# Fitting a minibinder to a bacterial SGNH/GDSL hydrolase

How does a small protein grip a surface that mixes exposed backbone, oily side chains and charged groups? Backbone needs hydrogen-bond partners, hydrocarbon needs cover from water, and charges are costly to bury. This site on a bacterial SGNH/GDSL hydrolase family protein presents all three.

Target sequence: DLIILQGTDDDWLHGYWAGVPIGTDKTDTKTFYGAFCSAIEVIRKNNPDSKILVMTATRQCPMSGTTIRRKDTDKNKLGLTLEDYVNAQIRACSELDVPVFDAYHTDYFKPYNPAFRKASMEDGLHPNEKGHEVIMY

Starting binder, 86 residues: GKHFFFFFFLLKVQTIRATTKKEARREFRKIIRELRREAKKTGSMNNYYNLRFLLRFILREELKKAGDSGKVDLKIRIVELSTVYN

Here is the predicted structure of the unmutated complex.
Amino acid sequence: DLIILQGTDDDWLHGYWAGVPIGTDKTDTKTFYGAFCSAIEVIRKNNPDSKILVMTATRQCPMSGTTIRRKDTDKNKLGLTLEDYVNAQIRACSELDVPVFDAYHTDYFKPYNPAFRKASMEDGLHPNEKGHEVIMY
Amino acid sequence: GKHFFFFFFLLKVQTIRATTKKEARREFRKIIRELRREAKKTGSMNNYYNLRFLLRFILREELKKAGDSGKVDLKIRIVELSTVYN
Repeated sequence: DLIILQGTDDDWLHGYWAGVPIGTDKTDTKTFYGAFCSAIEVIRKNNPDSKILVMTATRQCPMSGTTIRRKDTDKNKLGLTLEDYVNAQIRACSELDVPVFDAYHTDYFKPYNPAFRKASMEDGLHPNEKGHEVIMY
Repeated sequence: GKHFFFFFFLLKVQTIRATTKKEARREFRKIIRELRREAKKTGSMNNYYNLRFLLRFILREELKKAGDSGKVDLKIRIVELSTVYN
């Protein structure tokens, strides 16, 4: 079985742009790096027969009407961008030997291209209404 | 105590049991169509294009693994991770 695990922008924007420190130590649970690695280990523990494939967050430039709400290049209060968290996910996947699809740097979808934005309904950051499996530690 | 909580949101579950290459391609196309409909409802089209690319890659790898038979037996779960820090 295959589990595709998607990243989000939550850690970048946590606490109204305060952000979560990234860190470099998989055991440091006060950082994004440690939290992400721990999440992977939870999935492995609960799904030992499944392969995990991580998909990073994508580029983003969400709109409210004609107004840009934010850009993935904006810095949170720690001076970090969405790309910084994407790069941390990639480093964590390498350390944990988990395949990763780098949806951010492949730039398949061009959110800054006006034609793509119009055609693709660029407000796609709304939370989905599904909440099927919740794991609390 | 704990410094964070995880929420795993199950976005899509699909079991693929195909016995030919044509059937496998059809099953993956079905998943992609369903993801497109959901992306339109939620406005997540950027995510859809990247998932579509990834699913097409997975299909290619599964067909390579299956060889001439085209047999694909795979359960796919797409999960969104949300973390809350204390």

Every structure and effect here is computational: a prediction, not an assay, decides each outcome.

At the start, the binder's strand 2 pairs with the target strand running from L2 to Q6. Binder helix 2 lies against target M55, F101 and F109, while strand 1 meets the target helix bearing A35 and A39.

Each trial mutates the best design so far and is compared with it. Mutations carry forward only when the variant takes its place. Below, target residues are labelled as such; all others are the binder's.

## 1. F5Y and I58M

Problem: What follows from F5Y in strand 1 and I58M in helix 2?

Solution: The pair is predicted to be strongly deleterious. I58 originally packs against target L2, while F5 has no stable contact. The variant cannot be placed with confidence, so there are no new contacts to explain the drop.

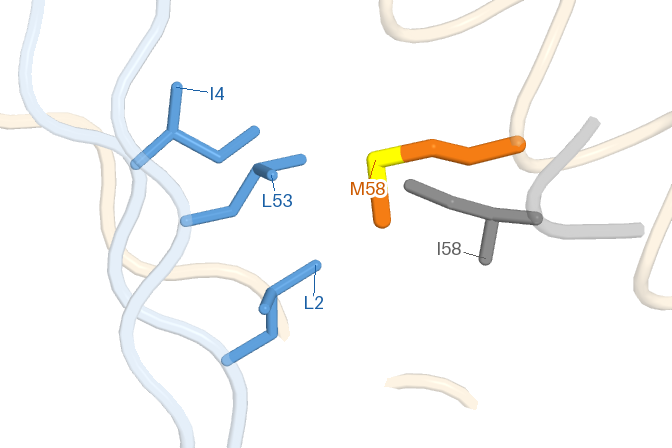
I58M near target L2, I4 and L53, with the old side chain gray, the new one orange and target residues blue. Throughout, dashed lines are the polar contacts of just the one model drawn; the text counts only contacts that most of the models share.

## 2. F4L and F5L

Problem: Can strand 1 trade two rings for leucines through F4L and F5L?

Solution: The variant ranks worse. L4 rests on target T29, which F4 only grazes, and position 5 still lacks a steady partner. The binder shifts, but these contacts do not explain the loss.

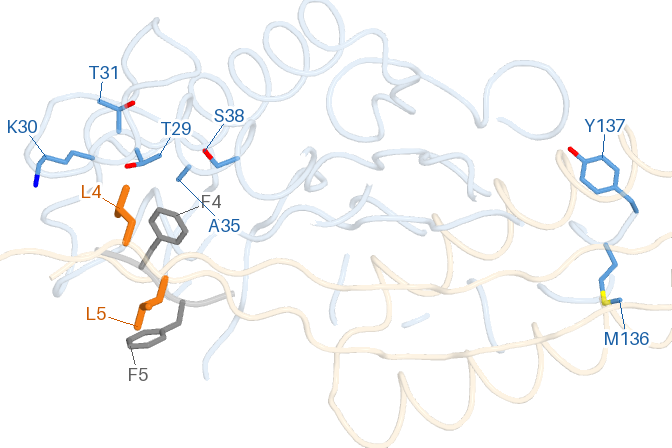
F4L and F5L with target T29, K30, T31 and A35.

## 3. N50L and R52F

Problem: How does helix 2 take the hydrophobic mutations N50L and R52F?

Solution: The calculation disfavors them. L50 retains target M55 and A103 and adds target T58, while F52 loses arginine's faint touch on target Y108. The binder moves, perhaps because leucine fits awkwardly, though the unpartnered ring could also be responsible.

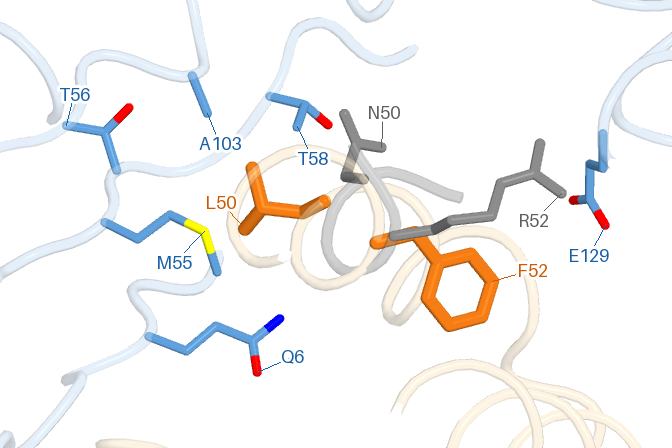
N50L and R52F near target M55, T58 and A103, with the old binder laid onto the new pose.

## 4. L11P and R77Y

Problem: What do L11P in strand 1 and R77Y in strand 2 do?

Solution: Together they rank worse. Y77 preserves the backbone pairing with target L2 and I4 but loses arginine's hydrogen bonds to target N47 and S50. P11 gives up a marginal contact with target Q6 and, lacking a backbone NH, may disturb its own strand.

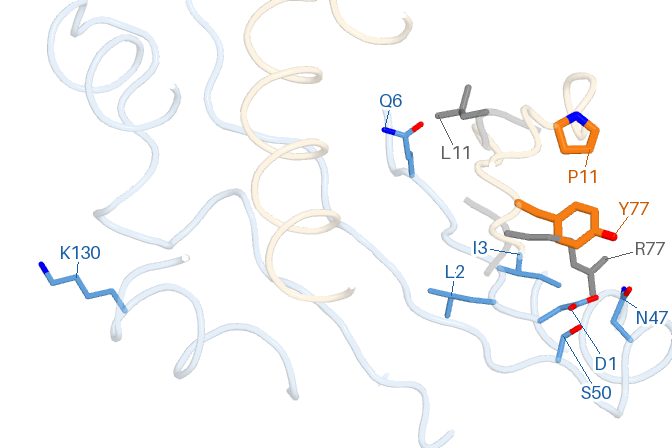
R77Y and L11P with target L2, I3, Q6, N47 and S50.

## 5. I76D and L81K

Problem: How does strand 2 respond to the charges of I76D and L81K?

Solution: The prediction is sharply unfavorable. Beforehand, L81 sits against target L5, F36 and A39, and I76 brushes target L2 and I4. No reliable pose emerges afterward. Putting charges beside these nonpolar groups is a plausible cause.

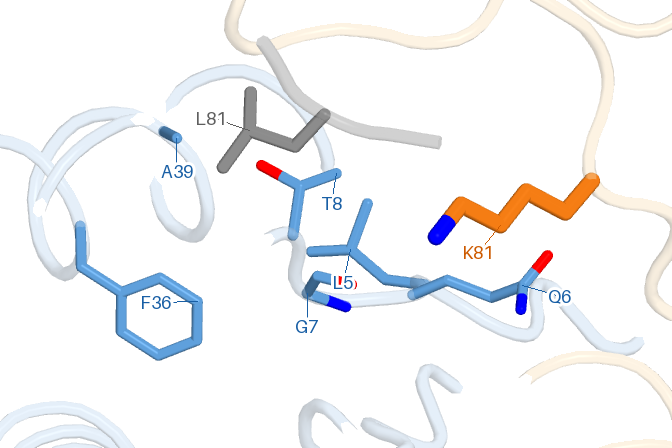
L81K near target L5, F36 and A39, with the variant laid onto the earlier design's pose.

## 6. K2S, F4L and N46V

Problem: What happens with K2S near the N-terminus, F4L in strand 1 and N46V in helix 2?

Solution: This variant ranks far worse. In a shifted pose, L4 gains packing on target T29, K30, T31 and A35, and S2 skims target K30. V46, however, barely reaches target T58 and F109. Its side chain cannot replace asparagine's hydrogen bond to target T58, which may matter.

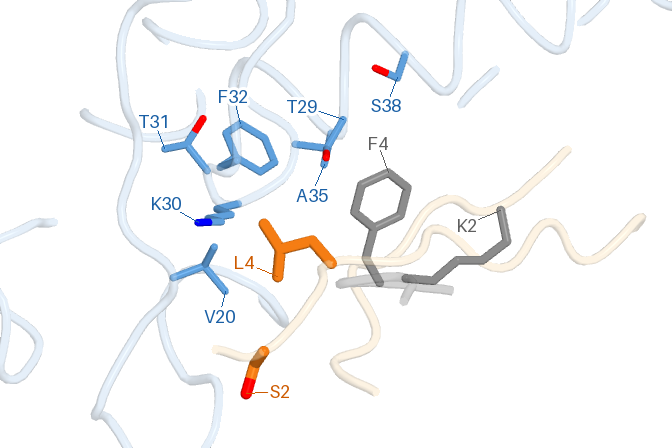
F4L and K2S with target T29, K30, T31 and A35.

## 7. K2M, F6R and L81I

Problem: How do K2M near the N-terminus, F6R in strand 1 and L81I in strand 2 fare?

Solution: They are predicted to be deleterious. R6 abandons target A35 and A39, whose methyl groups offer a charge little. I81 keeps target L5 and the backbone bond to target Q6 but loses target F36 and A39. Position 2 stays uninvolved, so poorer cover of the target helix is the likely cost.

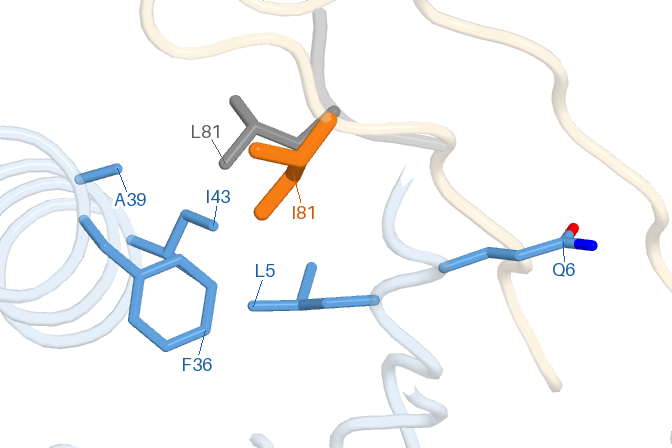
L81I with target L5, Q6, F36 and A39.

## 8. F8I, Y49M and R77I

Problem: What comes of F8I in strand 1, Y49M in helix 2 and R77I in strand 2?

Solution: The combination is disfavored. M49 extends its packing beyond target F109, but the shorter I8 loses target A39 and I43. I77, like Y77, keeps the strand pairing without the hydrogen bonds to target N47 and S50, suggesting that arginine's polar tip is useful.

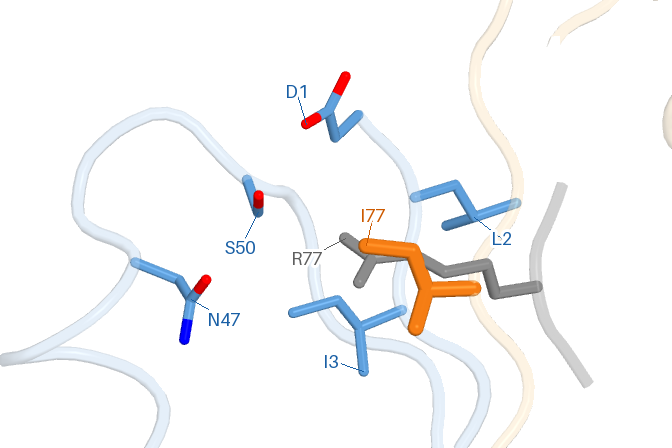
R77I with target L2, I3, N47 and S50.

## 9. L51Y and I58F

Problem: Does helix 2 have room for the rings of L51Y and I58F?

Solution: The design ranks worse. Y51 stays on target M55 and now hydrogen-bonds to target Q6, while F58 touches target L53 as well as L2. Yet the pose moves and L81 loses its backbone bond to target Q6. The added bulk may strain the strand pairing.

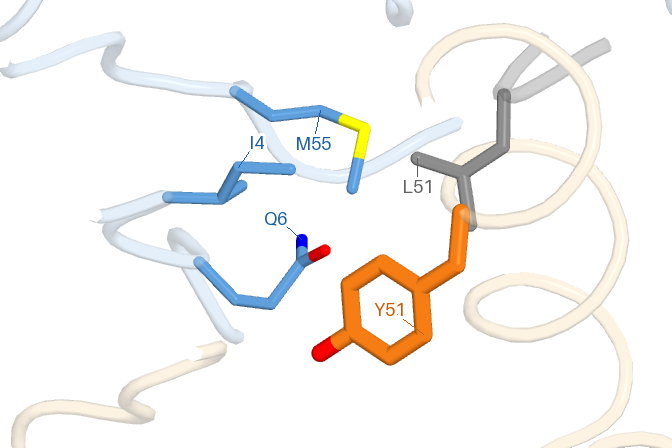
L51Y with target I4, Q6 and M55.

## 10. N50A, V79F and E80R

Problem: What is the effect of N50A in helix 2 with V79F and E80R in strand 2?

Solution: The calculation strongly favors this variant, which becomes the best design so far. A50 keeps target M55 and exchanges target A103 for F109. F79 covers target I3 as well as L5, with backbone pairing intact, and R80 packs on target T8 as glutamate did. A small residue may let the helix settle while the ring covers more hydrocarbon, but no mutation can be credited alone.

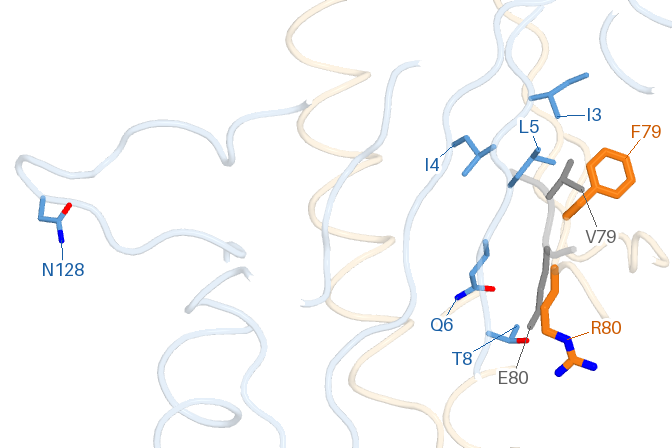
V79F and E80R with target I3, I4, L5, Q6 and T8.

## 11. H3Y, Y49F and R52F

Problem: How does the design handle H3Y in the N-terminal loop with Y49F and R52F in helix 2?

Solution: It ranks much worse. Y3 loses histidine's hydrogen bond to target T29 and its packing on target K30, and neighboring F4 loses its backbone bond to target T29. F49 adds target F116 to F109, while F52 again finds no steady partner. A loosened N-terminus may be the main cost.

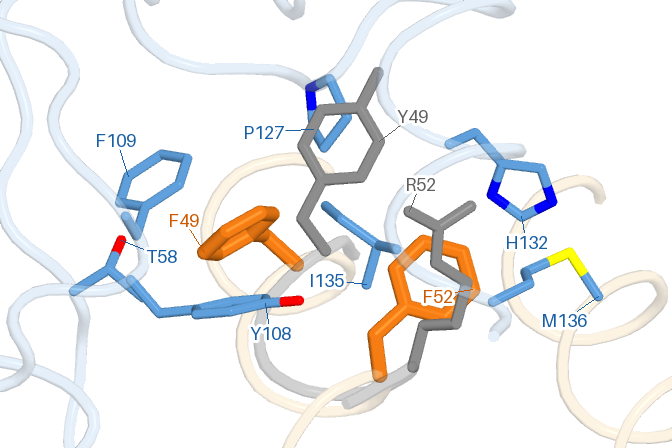
Y49F and R52F with target Y108, F109, P127 and H132.

## 12. F6M and I58V

Problem: What changes with F6M in strand 1 and I58V in helix 2?

Solution: The pair is predicted to be neutral and is not kept. M6 lets go of target D11 but still covers target F32, A35, F36 and A39, and V58 still meets target L2. Both seem to preserve the necessary nonpolar packing.

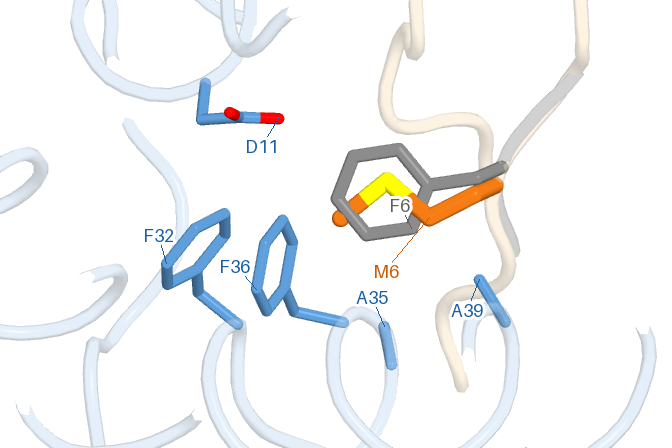
F6M with target D11, F32, A35, F36 and A39.

## 13. A50T, I78M and T83H

Problem: Where do A50T in helix 2 and I78M and T83H in strand 2 lead?

Solution: They are heavily disfavored. M78 retains target I4, and H83 still hydrogen-bonds to target D11. T50 keeps target M55 but trades target F109 for Q6, and L81 loses a backbone bond to target T8 as the binder shifts. Threonine's branch may crowd a spot where alanine fits.

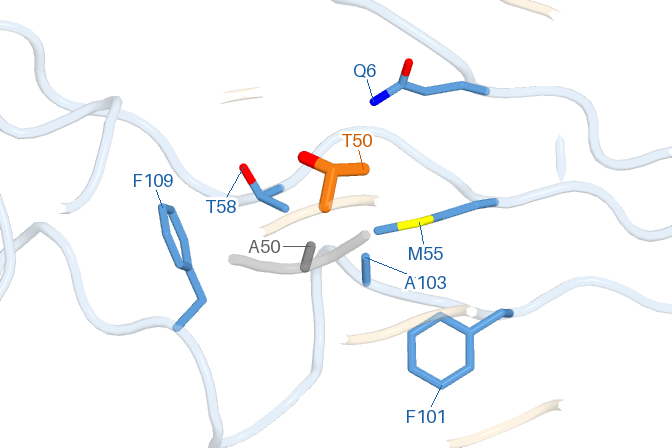
A50T with target Q6, M55 and F109.

## 14. F6T, N47L and Y49M

Problem: What results from F6T in strand 1 with N47L and Y49M in helix 2?

Solution: The set is predicted to be deleterious. T6 holds only target A39, probably being too small and polar for the patch that phenylalanine or methionine covers. L47 exchanges a hydrogen bond to target T58 for packing on target Q6, and M49 adds target S120 to F109.

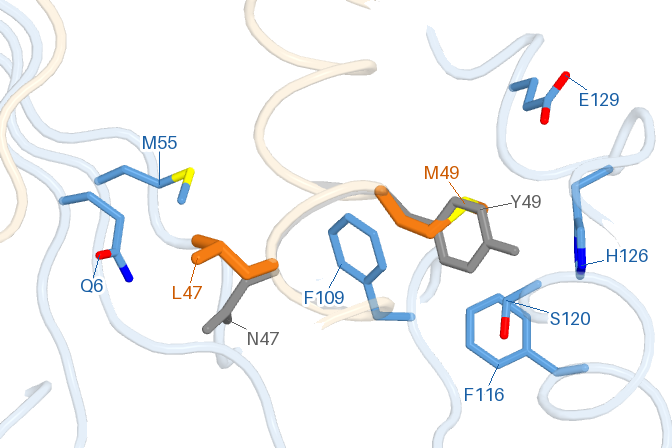
Y49M and N47L with target Q6, F109, F116 and S120.

## 15. F4L and N47E

Problem: How does F4L in strand 1 combine with N47E in helix 2?

Solution: The pair ranks better and becomes the best design so far. L4 keeps the backbone bond to target T29 and packing on target V20 and K30, swapping target H14 and P21 for T31. E47 leaves target T58 for Q6. Elsewhere, S82 and T83 engage target D10 and D11 more fully, which may help. F4L also appears in two disfavored variants, so its value is unclear.

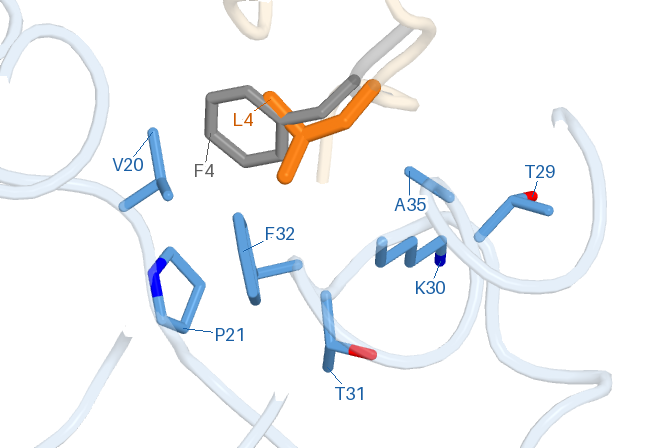
F4L with target V20, P21, T29, K30 and T31.

## 16. N46M, F53Y and R80N

Problem: What do N46M and F53Y in helix 2 and R80N in strand 2 bring?

Solution: The calculation disfavors the trio. M46 replaces a hydrogen bond to the backbone of target R59 with packing on target F109. Y53 keeps target F101 and Y108 but loses target F109 and L125, possibly because its hydroxyl suits this oily pocket poorly. N80 stays on target T8.

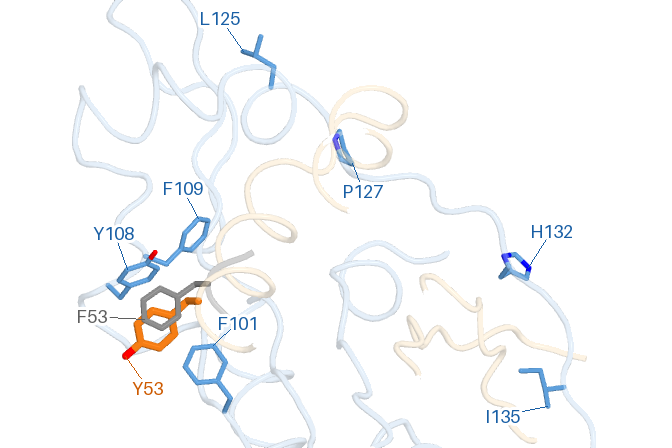
F53Y with target F101, Y108, F109 and L125.

## 17. L51Y and K75M

Problem: How does L51Y in helix 2 fare alongside K75M in strand 2?

Solution: A large deleterious effect is predicted. M75 keeps lysine's contacts with target D1 and L2, though without a charge to complement the aspartate. Y51 remains on target M55 and again hydrogen-bonds to target Q6, while A50 loses target F109. Both Y51 variants rank worse, hinting that the new bond does not repay the bulk.

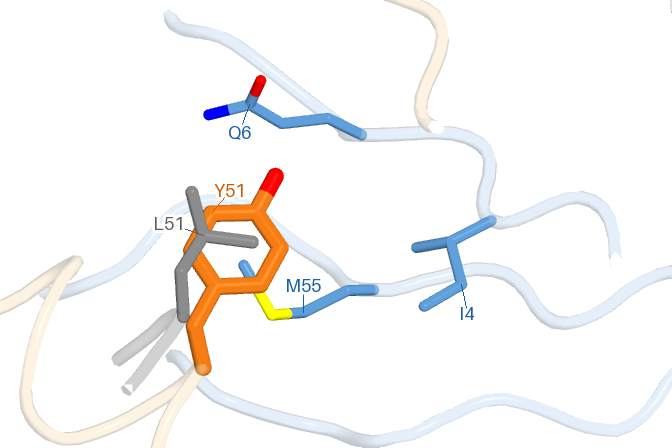
L51Y with target I4, Q6 and M55.

## 18. N46S, R52K and L81I

Problem: What happens with N46S and R52K in helix 2 and L81I in strand 2?

Solution: The mutations are predicted to be beneficial and are kept. S46 hydrogen-bonds to target T58 instead of R59 and touches target F116. K52 drops arginine's bond to the backbone of target S120. I81 preserves packing on target L5 and F36 and backbone bonds to target Q6 and T8. Serine's small polar side chain may fit well, though its contribution is not isolated.

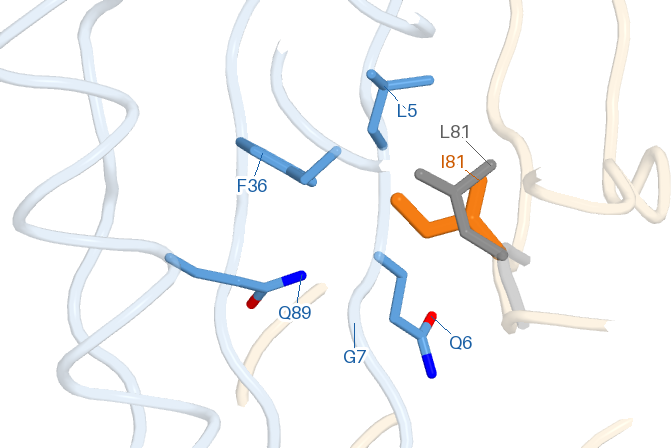
L81I with target L5, Q6 and F36.

## What this target wants

The overall best design comes from trial 18 and carries F4L, N46S, N47E, N50A, R52K, V79F, E80R and L81I. It ranks far better than the start, with a confidently predicted interface.

Final sequence: GKHLFFFFFLLKVQTIRATTKKEARREFRKIIRELRREAKKTGSMSEYYALKFLLRFILREELKKAGDSGKVDLKIRIFRISTVYN

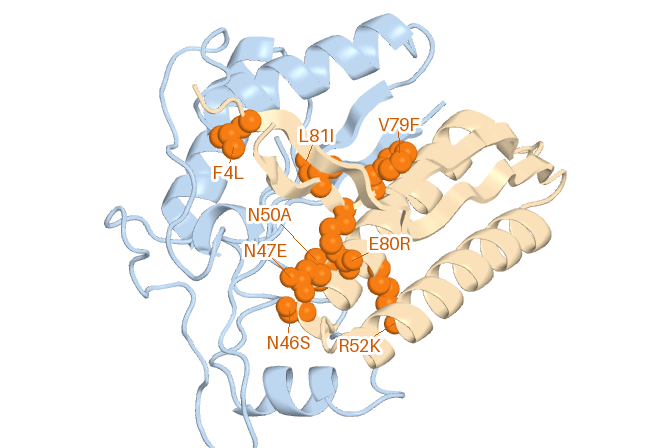
The final complex, target pale blue and binder pale orange, with side chains that differ from the start as orange spheres.

Since mutations come in groups, preferences at single positions are inferences. The predictions favor a strand 2 whose backbone pairs with target L2, I4 and Q6 through positions 75, 77, 79 and 81. They favor arginine at 77 for target N47 and S50, a ring at 79 over target I3 and L5, and leucine or isoleucine at 81. Polar S82 and T83 meet target D10 and D11.

On strand 1, the predictions favor large nonpolar residues over the target helix: phenylalanine or methionine at 6 and phenylalanine at 8. Nearby, H3 and the backbone of position 4 hold target T29.

On helix 2, they favor a small hydrogen-bonding residue at 46, alanine at 50 and leucine at 51 against target M55, phenylalanine at 53 among the target's aromatics, and isoleucine or valine at 58. The unmutated L54 packs on target I4, L53, M55 and F101.

The calculation disfavors variants with charges at 6, 76 or 81, bulk at 50 or 51, or phenylalanine at 52, and those that give up the side-chain hydrogen bonds of H3 or R77.